User: A binder for a helical protein surface has to cover exposed hydrophobic side chains while accommodating the charged ones around them. How does that work for this XRE family transcriptional regulator and a 67-residue minibinder?

Target sequence: MNEIIDDINIRIRKLRSSEGLKQIEFGEKLGKTKHEIYNLESGRTKVKESDLKLIISLFKVNENWLRTGTGEMYNTEDRNSVKAEAFCAIDENEKLAKAVLEFSKLTDEQLESILKILEVFSKE

Starting binder: SMSPRERVLVQIAETLNALLREYRAAGSREEKRRVEARIEAFIRIVKVAGGMAEEEFERIVSLFRGQ

This is the structural model for those sequences.
Amino acid sequence: MNEIIDDINIRIRKLRSSEGLKQIEFGEKLGKTKHEIYNLESGRTKVKESDLKLIISLFKVNENWLRTGTGEMYNTEDRNSVKAEAFCAIDENEKLAKAVLEFSKLTDEQLESILKILEVFSKE
Amino acid sequence: SMSPRERVLVQIAETLNALLREYRAAGSREEKRRVEARIEAFIRIVKVAGGMAEEEFERIVSLFRGQ
């Protein structure tokens, strides 16, 4: 089995991205500057136990995932999570289909305008 | 060989689906609310870019608000 093992520094960056926070915003919650977050995410600064405890507490992160990369990023609090997740996925697919249907009613000119904007944002 | 129409609809669907996956993966109410805001922000970007009416925007956004 091929395992892709990322460093804890990379997982911290993934967490920040999952939270939708800029480095400066993430740092504000952790009592760190933007530069300190950059160094932490790049591996130039060692992740301390105090950093981990703050991150776990403030963001409700799965501790095992943060420390080792195993499991899900966030804790699931629902004891019936498998059924709840399946039901939510079905409901969300219906919402997605309704939204796409509404967008499909637009004219070709409107959709082309949207495409130009989305191509800028979709560049990876 | 997708048409521009197909490309934009697929991209809208893929973007919303990725955001909905983030919503399902979210472990806290704060994170879920932030993902909802990102969904709304994305739909507003599309609305502005496409010149959509406010009523169309609200109809779409309401599908994703707190539900």
């Amino acid at each position: 089995m091929n395992e892709i093992i990322d460093d804890i520094n990379i997982r911290i960056r993934k967490l920040r991205s999952s939270e939708g926070l800029k480095q400066i915003e993430f740092g504000e919650k952790l009592g760190k500057t933007k530069h300190e977050i950059y160094n932490l995410e790049s591996g130039r600064t060692k992740v301390k136990e105090s950093d981990l405890k703050l991150i776990i507490s403030l963001f409700k992160v799965n501790e095992n995932w943060l420390r080792t990369g195993t499991g899900e990023m966030y804790n699931t609090e629902d004891r019936n999570s498998v059924k709840a997740e399946a039901f939510c996925a079905i409901d969300e697919n219906e919402k997605l289909a309704k939204a796409v249907l509404e967008f499909s009613k637009l004219t070709d000119e409107q959709l082309e305008s949207i495409l130009k904007i989305l191509e800028v944002f979709s560049k990876e | 060989s997708m048409s521009p129409r197909e490309r934009v609809l697929v991209q809208i669907a893929e973007t919303l689906n990725a955001l909905l996956r983030e919503y399902r993966a979210a472990g806290s109410r704060e994170e879920k609310r932030r993902v909802e805001a990102r969904i709304e922000a994305f739909i507003r970007i599309v609305k502005v870019a496409g010149g959509m009416a406010e009523e169309e925007f609200e109809r779409i956004v309401s599908l994703f608000r707190g539900q």

Model: The binder starts with three helices against a mostly helical site, where the target's L96, F103, L111, I114 and L118 lie among glutamates and lysines. All structures and binding effects here are computed predictions, not experimental findings. Each step is compared with the parent sequence, meaning the best design up to that point.

User: Does L63D strengthen or weaken the complex with the target?

Model: It is predicted to weaken it. L63, in the binder's third helix, rests against the target's K98 and A99. Aspartate might seem a partner for that lysine, but the variant has no reliable modelled placement. Leucine probably suits the alanine and the lysine's hydrocarbon stem better than a short, charged group does.

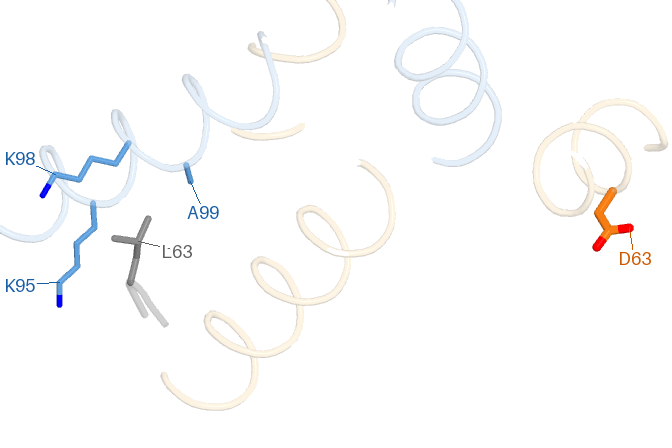
L63D on the parent's pose, with the old side chain gray, the new one orange, and target residues K95, K98 and A99 blue. Throughout, dashed lines are the polar contacts of just the one model drawn; a bond that most other predictions lack is treated as absent in the text.

User: In what direction, if any, would R24K move binding?

Model: Predicted binding stays put. R24, in the binder's first helix, lies against the target's E92 and forms a salt bridge with it. Lysine loses the packing but keeps the bridge, so either positive side chain seems adequate. The parent sequence keeps arginine.

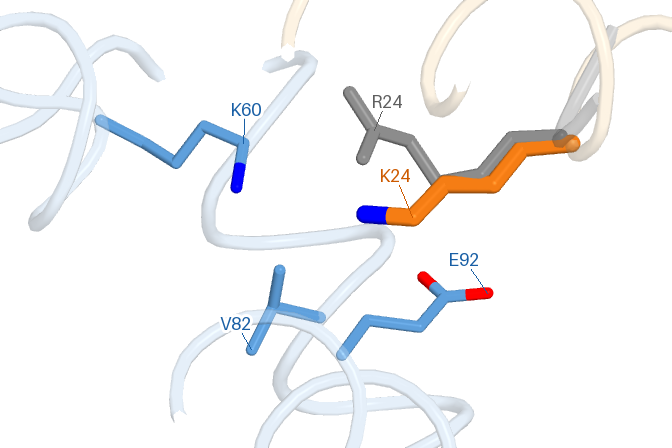
R24K with target residues K60, V82 and E92.

User: Where does L9R stand relative to the parent sequence?

Model: Behind it in predicted binding. The binder's L9, in the first helix, contacts the target's F103 and S104. With arginine, the arrangement of the complex becomes uncertain. A likely reason is the cost of pulling a charge out of water into a spot that suits leucine.

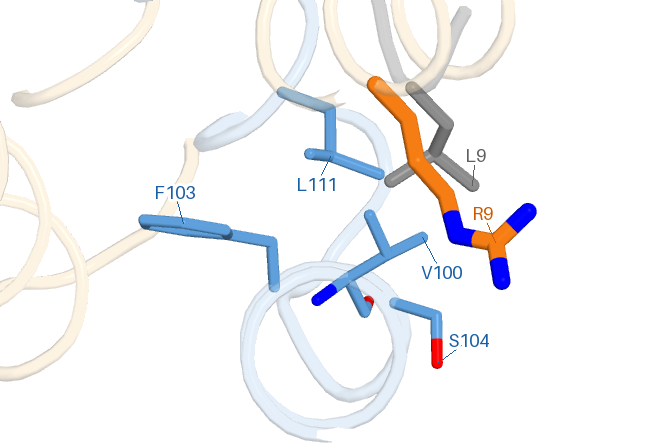
L9R on the parent's pose, near target residues F103, S104 and L111.

User: Should I expect F42M to leave binding intact?

Model: Expect a change for the worse. F42, in the binder's second helix, lies against the target's L118, and the methionine variant cannot be placed with confidence. Both side chains are hydrophobic, which suggests that the ring's breadth and rigidity matter too.

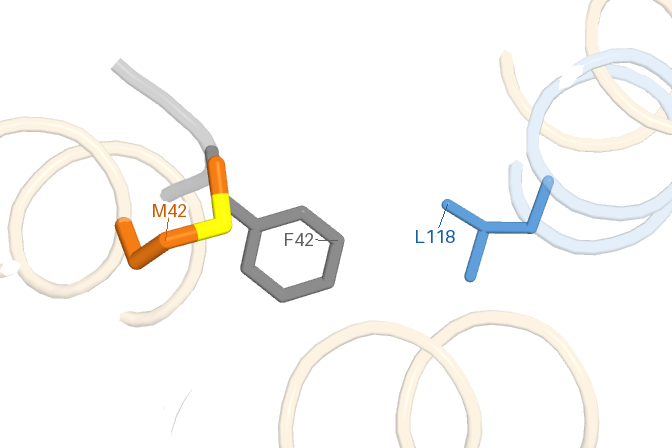
F42M on the parent's pose, beside target residue L118.

User: Is V46Y a tighter or a looser binder than the parent sequence?

Model: Looser, by prediction. V46, also in the binder's second helix, touches the target's F103 and I114. No dependable pose emerges for tyrosine, whose large ring and hydroxyl may not fit the nonpolar space that valine occupies.

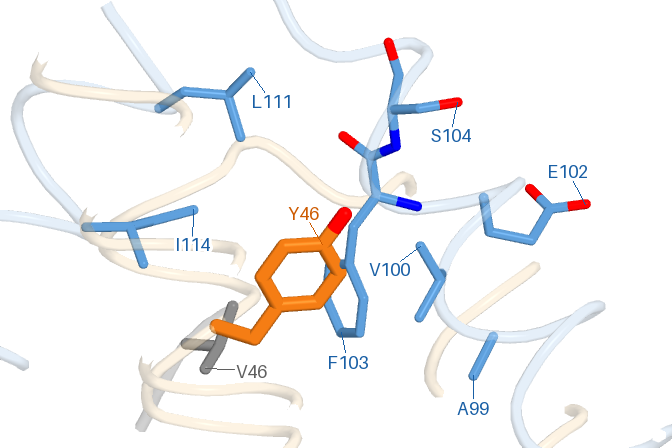
V46Y on the parent's pose, among target residues including F103, L111 and I114.

User: Does E56R strengthen or weaken the complex?

Model: It strengthens the modelled complex and is carried forward. E56, in the binder's third helix, has no consistent contact with the target. Arginine lies against the target's E102 and forms a salt bridge, while the binder's G51 gains a backbone hydrogen bond to the target's Q110. The arginine also comes near the target's positive K105, but the gains apparently outweigh that repulsion.

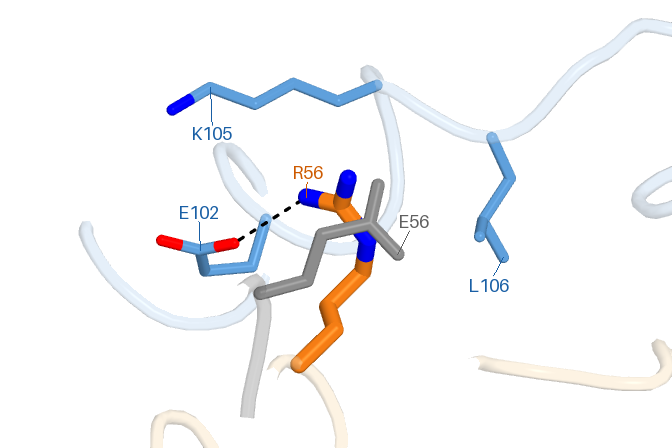
E56R with target residues E102, K105 and L106.

User: Which way, if any, would I12L move binding?

Model: Neither way appreciably, in the prediction. The binder's I12, in the first helix, contacts the target's F103. Leucine keeps that contact and adds the target's L118, and the binder's L16 also reaches F103. However, the binder's Q11 loses its hydrogen bond to the L118 backbone. These shifts may cancel, and isoleucine stays.

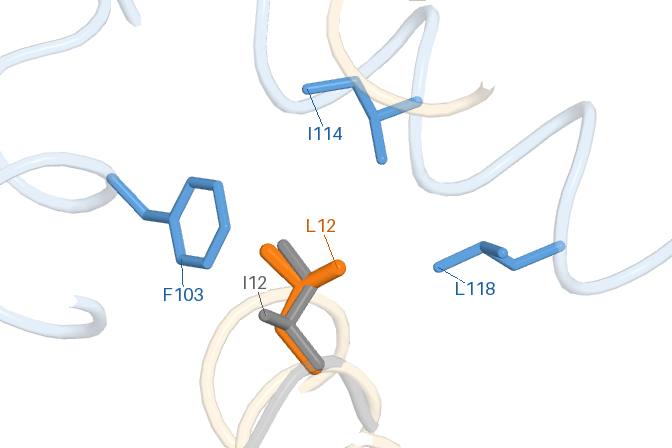
I12L with target residues F103, I114 and L118.

User: Where does R56H stand against the parent sequence?

Model: It is predicted to fall behind. Histidine hydrogen-bonds to both the side chain and backbone of the target's E102, and rests against that residue and the target's L106. It lacks arginine's salt bridge, though. Since histidine is mostly neutral, this step suggests that charge pairing is worth more here than those hydrogen bonds.

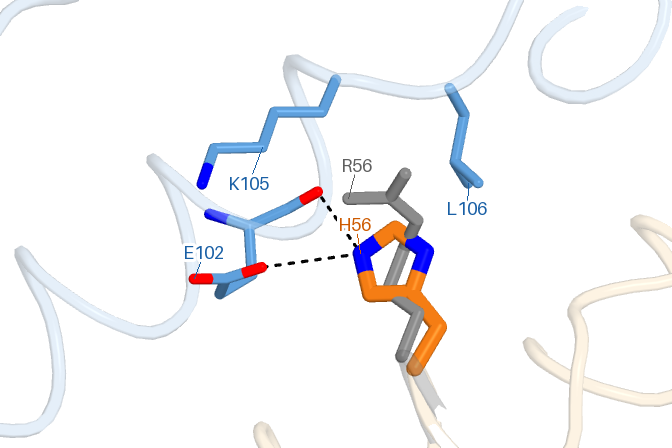
R56H with target residues E102, K105 and L106.

User: Should I expect L20R to leave binding intact, or alter it?

Model: Expect it to become far worse. The binder's L20, in the first helix, leans on the target's E92, so a salt bridge looks possible, yet the arginine variant has no trustworthy pose. That contact alone does not explain so large a loss.

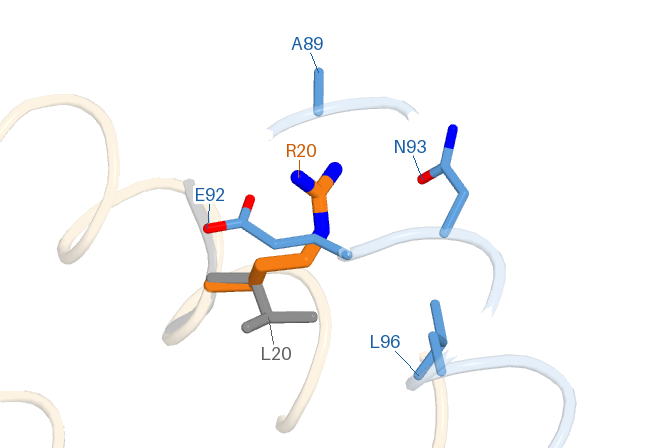
L20R on the parent's pose, near target residues A89, E92, N93 and L96.

User: Is G50Y tighter or looser than the parent sequence?

Model: Far looser, as computed. G50 ends the binder's second helix, and its backbone hydrogen-bonds to the target's Q110. How the tyrosine variant would sit is unresolved. Glycine permits close approach and unusual backbone angles, and a bulky ring could interfere with either.

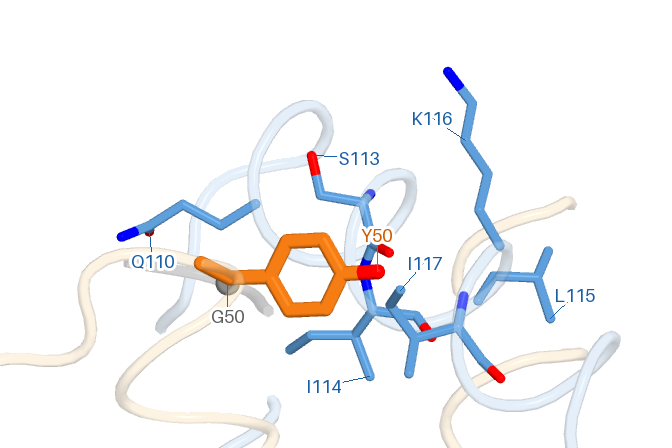
G50Y on the parent's pose, near target residues Q110, S113, I114 and I117.

User: Does E30S strengthen or weaken the complex?

Model: It is predicted to do neither. E30, in the binder's second helix, only grazes the target's E19 and G20, and serine makes no lasting contact. The position seems to contribute little, and the change is not kept.

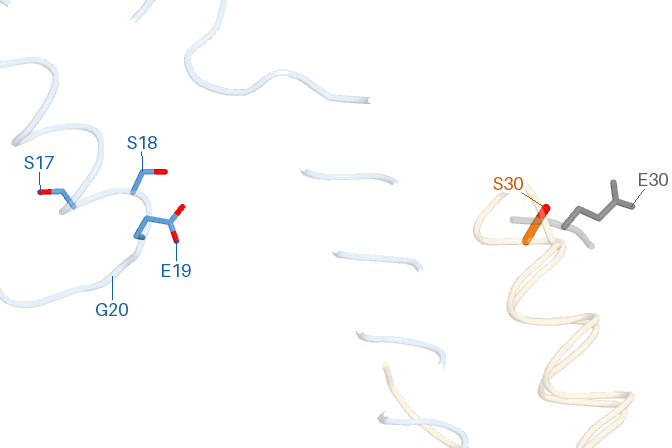
E30S with target residues S17, S18, E19 and G20.

User: In what direction would F64Y move binding, if at all?

Model: Sharply downward, in the prediction. The binder's F64, in the third helix, sits against the target's K95 and A99. Tyrosine adds only a hydroxyl, yet leaves the binding geometry in doubt. Perhaps the ring tip has no spare room, or the hydroxyl would be buried without a partner.

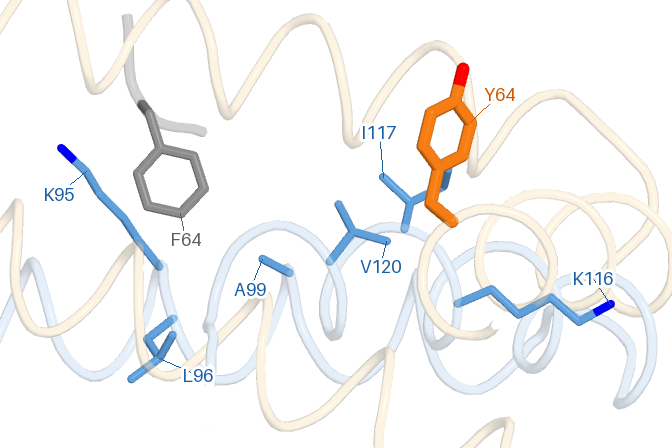
F64Y on the parent's pose, with target residues including K95, L96 and A99.

User: Where does V8A stand relative to the parent sequence?

Model: Ahead in predicted binding, so it joins E56R. V8, in the binder's first helix, touches the target's L111, I114 and L115. Alanine gives up I114, but other binder residues gain contacts: P4 with the target's E112, L9 with its L111, and I12 with its I114. The smaller side chain plausibly lets the helix settle closer.

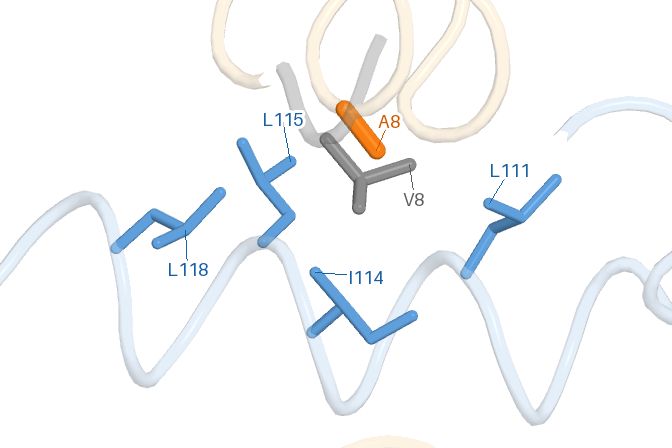
V8A with target residues L111, I114, L115 and L118.

User: Should I expect M52I to affect binding?

Model: Expect it to leave binding intact. M52 lies in the loop between the binder's second and third helices, against the target's F103 and L106. Isoleucine covers the same residues, so either hydrophobic shape seems to serve. Methionine stays.

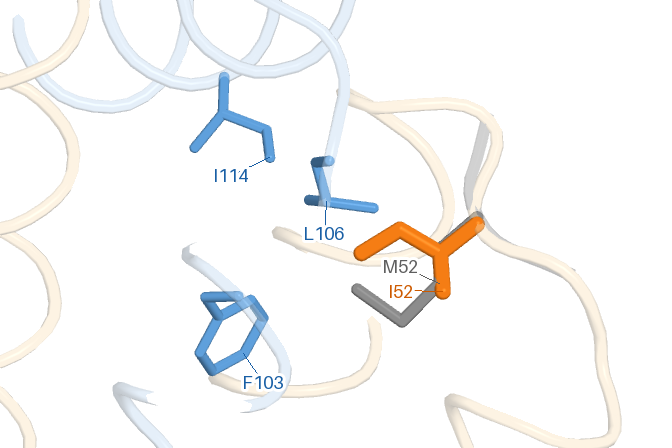
M52I with target residues F103, L106 and I114.

User: Is E14L a tighter or a looser binder than the parent sequence?

Model: Tighter, as modelled, and it becomes the parent sequence. E14, in the binder's first helix, has no stable partner on the target, whereas leucine meets the target's V82, E85 and A86. The binder's M2 also gains packing against the target's K83, its E6 a salt bridge to that lysine, and its V10 contact with V82.

In exchange, the binder's A8 loses the target's L115, and both L20's packing and R24's salt bridge with the target's E92 disappear. Covering the nonpolar patch at V82 and A86 appears to help make that trade worthwhile.

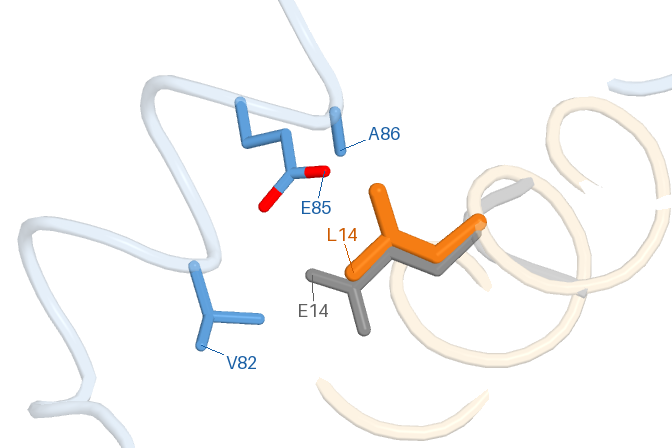
E14L with target residues V82, E85 and A86.

User: Does E6L strengthen or weaken the complex?

Model: Neither, according to the prediction. In the binder's first helix, this step replaces E6's salt bridge to the target's K83 with leucine packing against the same lysine. The two interactions seem comparable in value here, and glutamate is retained.

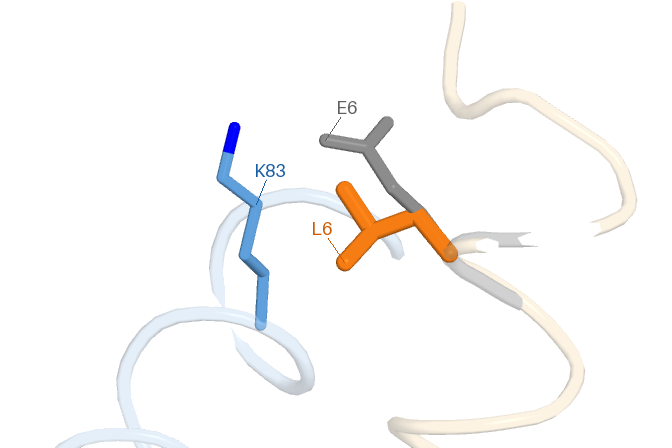
E6L beside target residue K83.

User: Which way, if any, would L14R move binding?

Model: Predicted binding goes down. Arginine still touches the target's V82 but loses E85 and A86, and the binder's R56 stops packing against the target's K105. Leucine thus outranks both charged residues seen at position 14, probably because it covers this patch better.

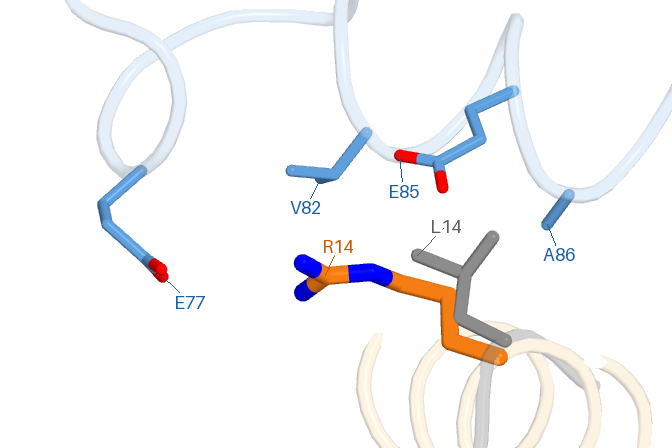
L14R with target residues E77, V82, E85 and A86.

User: Where does A49L stand against the parent sequence?

Model: Behind it, as computed. A49, in the binder's second helix, contacts the target's I114 and I117, while leucine keeps only I117. The larger side chain apparently cannot nestle where the methyl group fits, so alanine stays.

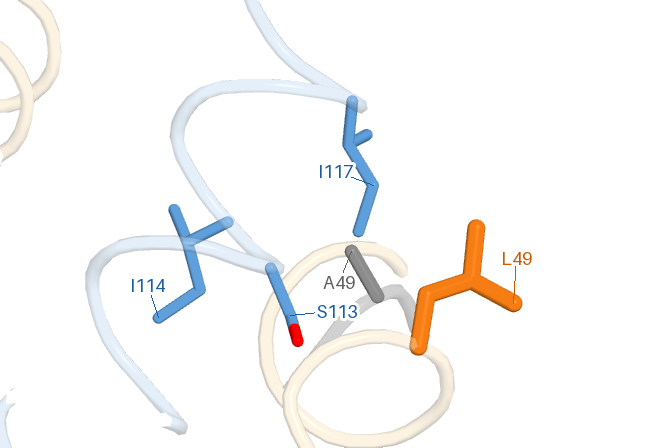
A49L with target residues S113, I114 and I117.

User: Which design comes out best overall?

Model: The V8A/E14L/E56R variant, which is predicted to bind far better than the start and has a confidently modelled interface.

Its sequence: SMSPRERALVQIALTLNALLREYRAAGSREEKRRVEARIEAFIRIVKVAGGMAEERFERIVSLFRGQ

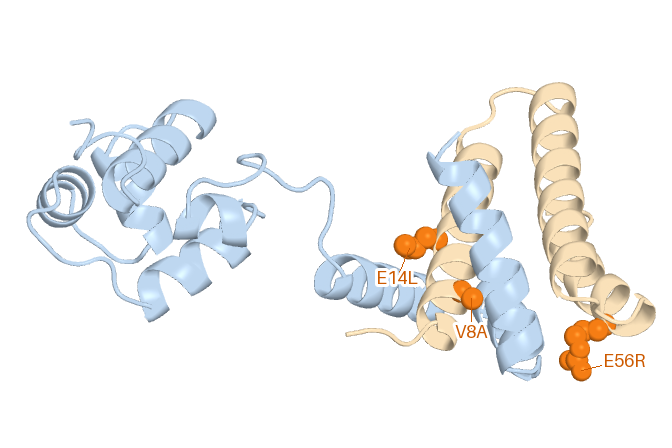
The whole final complex, with the target pale blue, the binder pale orange, and the V8A/E14L/E56R side chains as orange spheres.

User: What does this target want from a binder?

Model: The predictions favor a closely fitted hydrophobic centre, with the binder's L9, I12, F42, V46 and M52 covering the target's F103, L106, L111, I114 and L118. Leucine at 12 and isoleucine at 52 are tolerated. Around that centre, they favor small binder residues at 8, 49 and 50, leucine at 14 against the target's V82 and A86, and the binder's L63 and F64 over the target's A99. Among the charged contacts, they favor arginine at binder position 56, paired with the target's E102, while the changes at binder positions 6, 24 and 30 make little difference.

They disfavor arginine in place of the binder's leucines at 9, 14 and 20, and aspartate at 63, even where an opposite charge lies nearby. They also disfavor extra bulk at 46, 49 and 50, methionine in place of the ring at 42, and a hydroxyl on the ring at 64.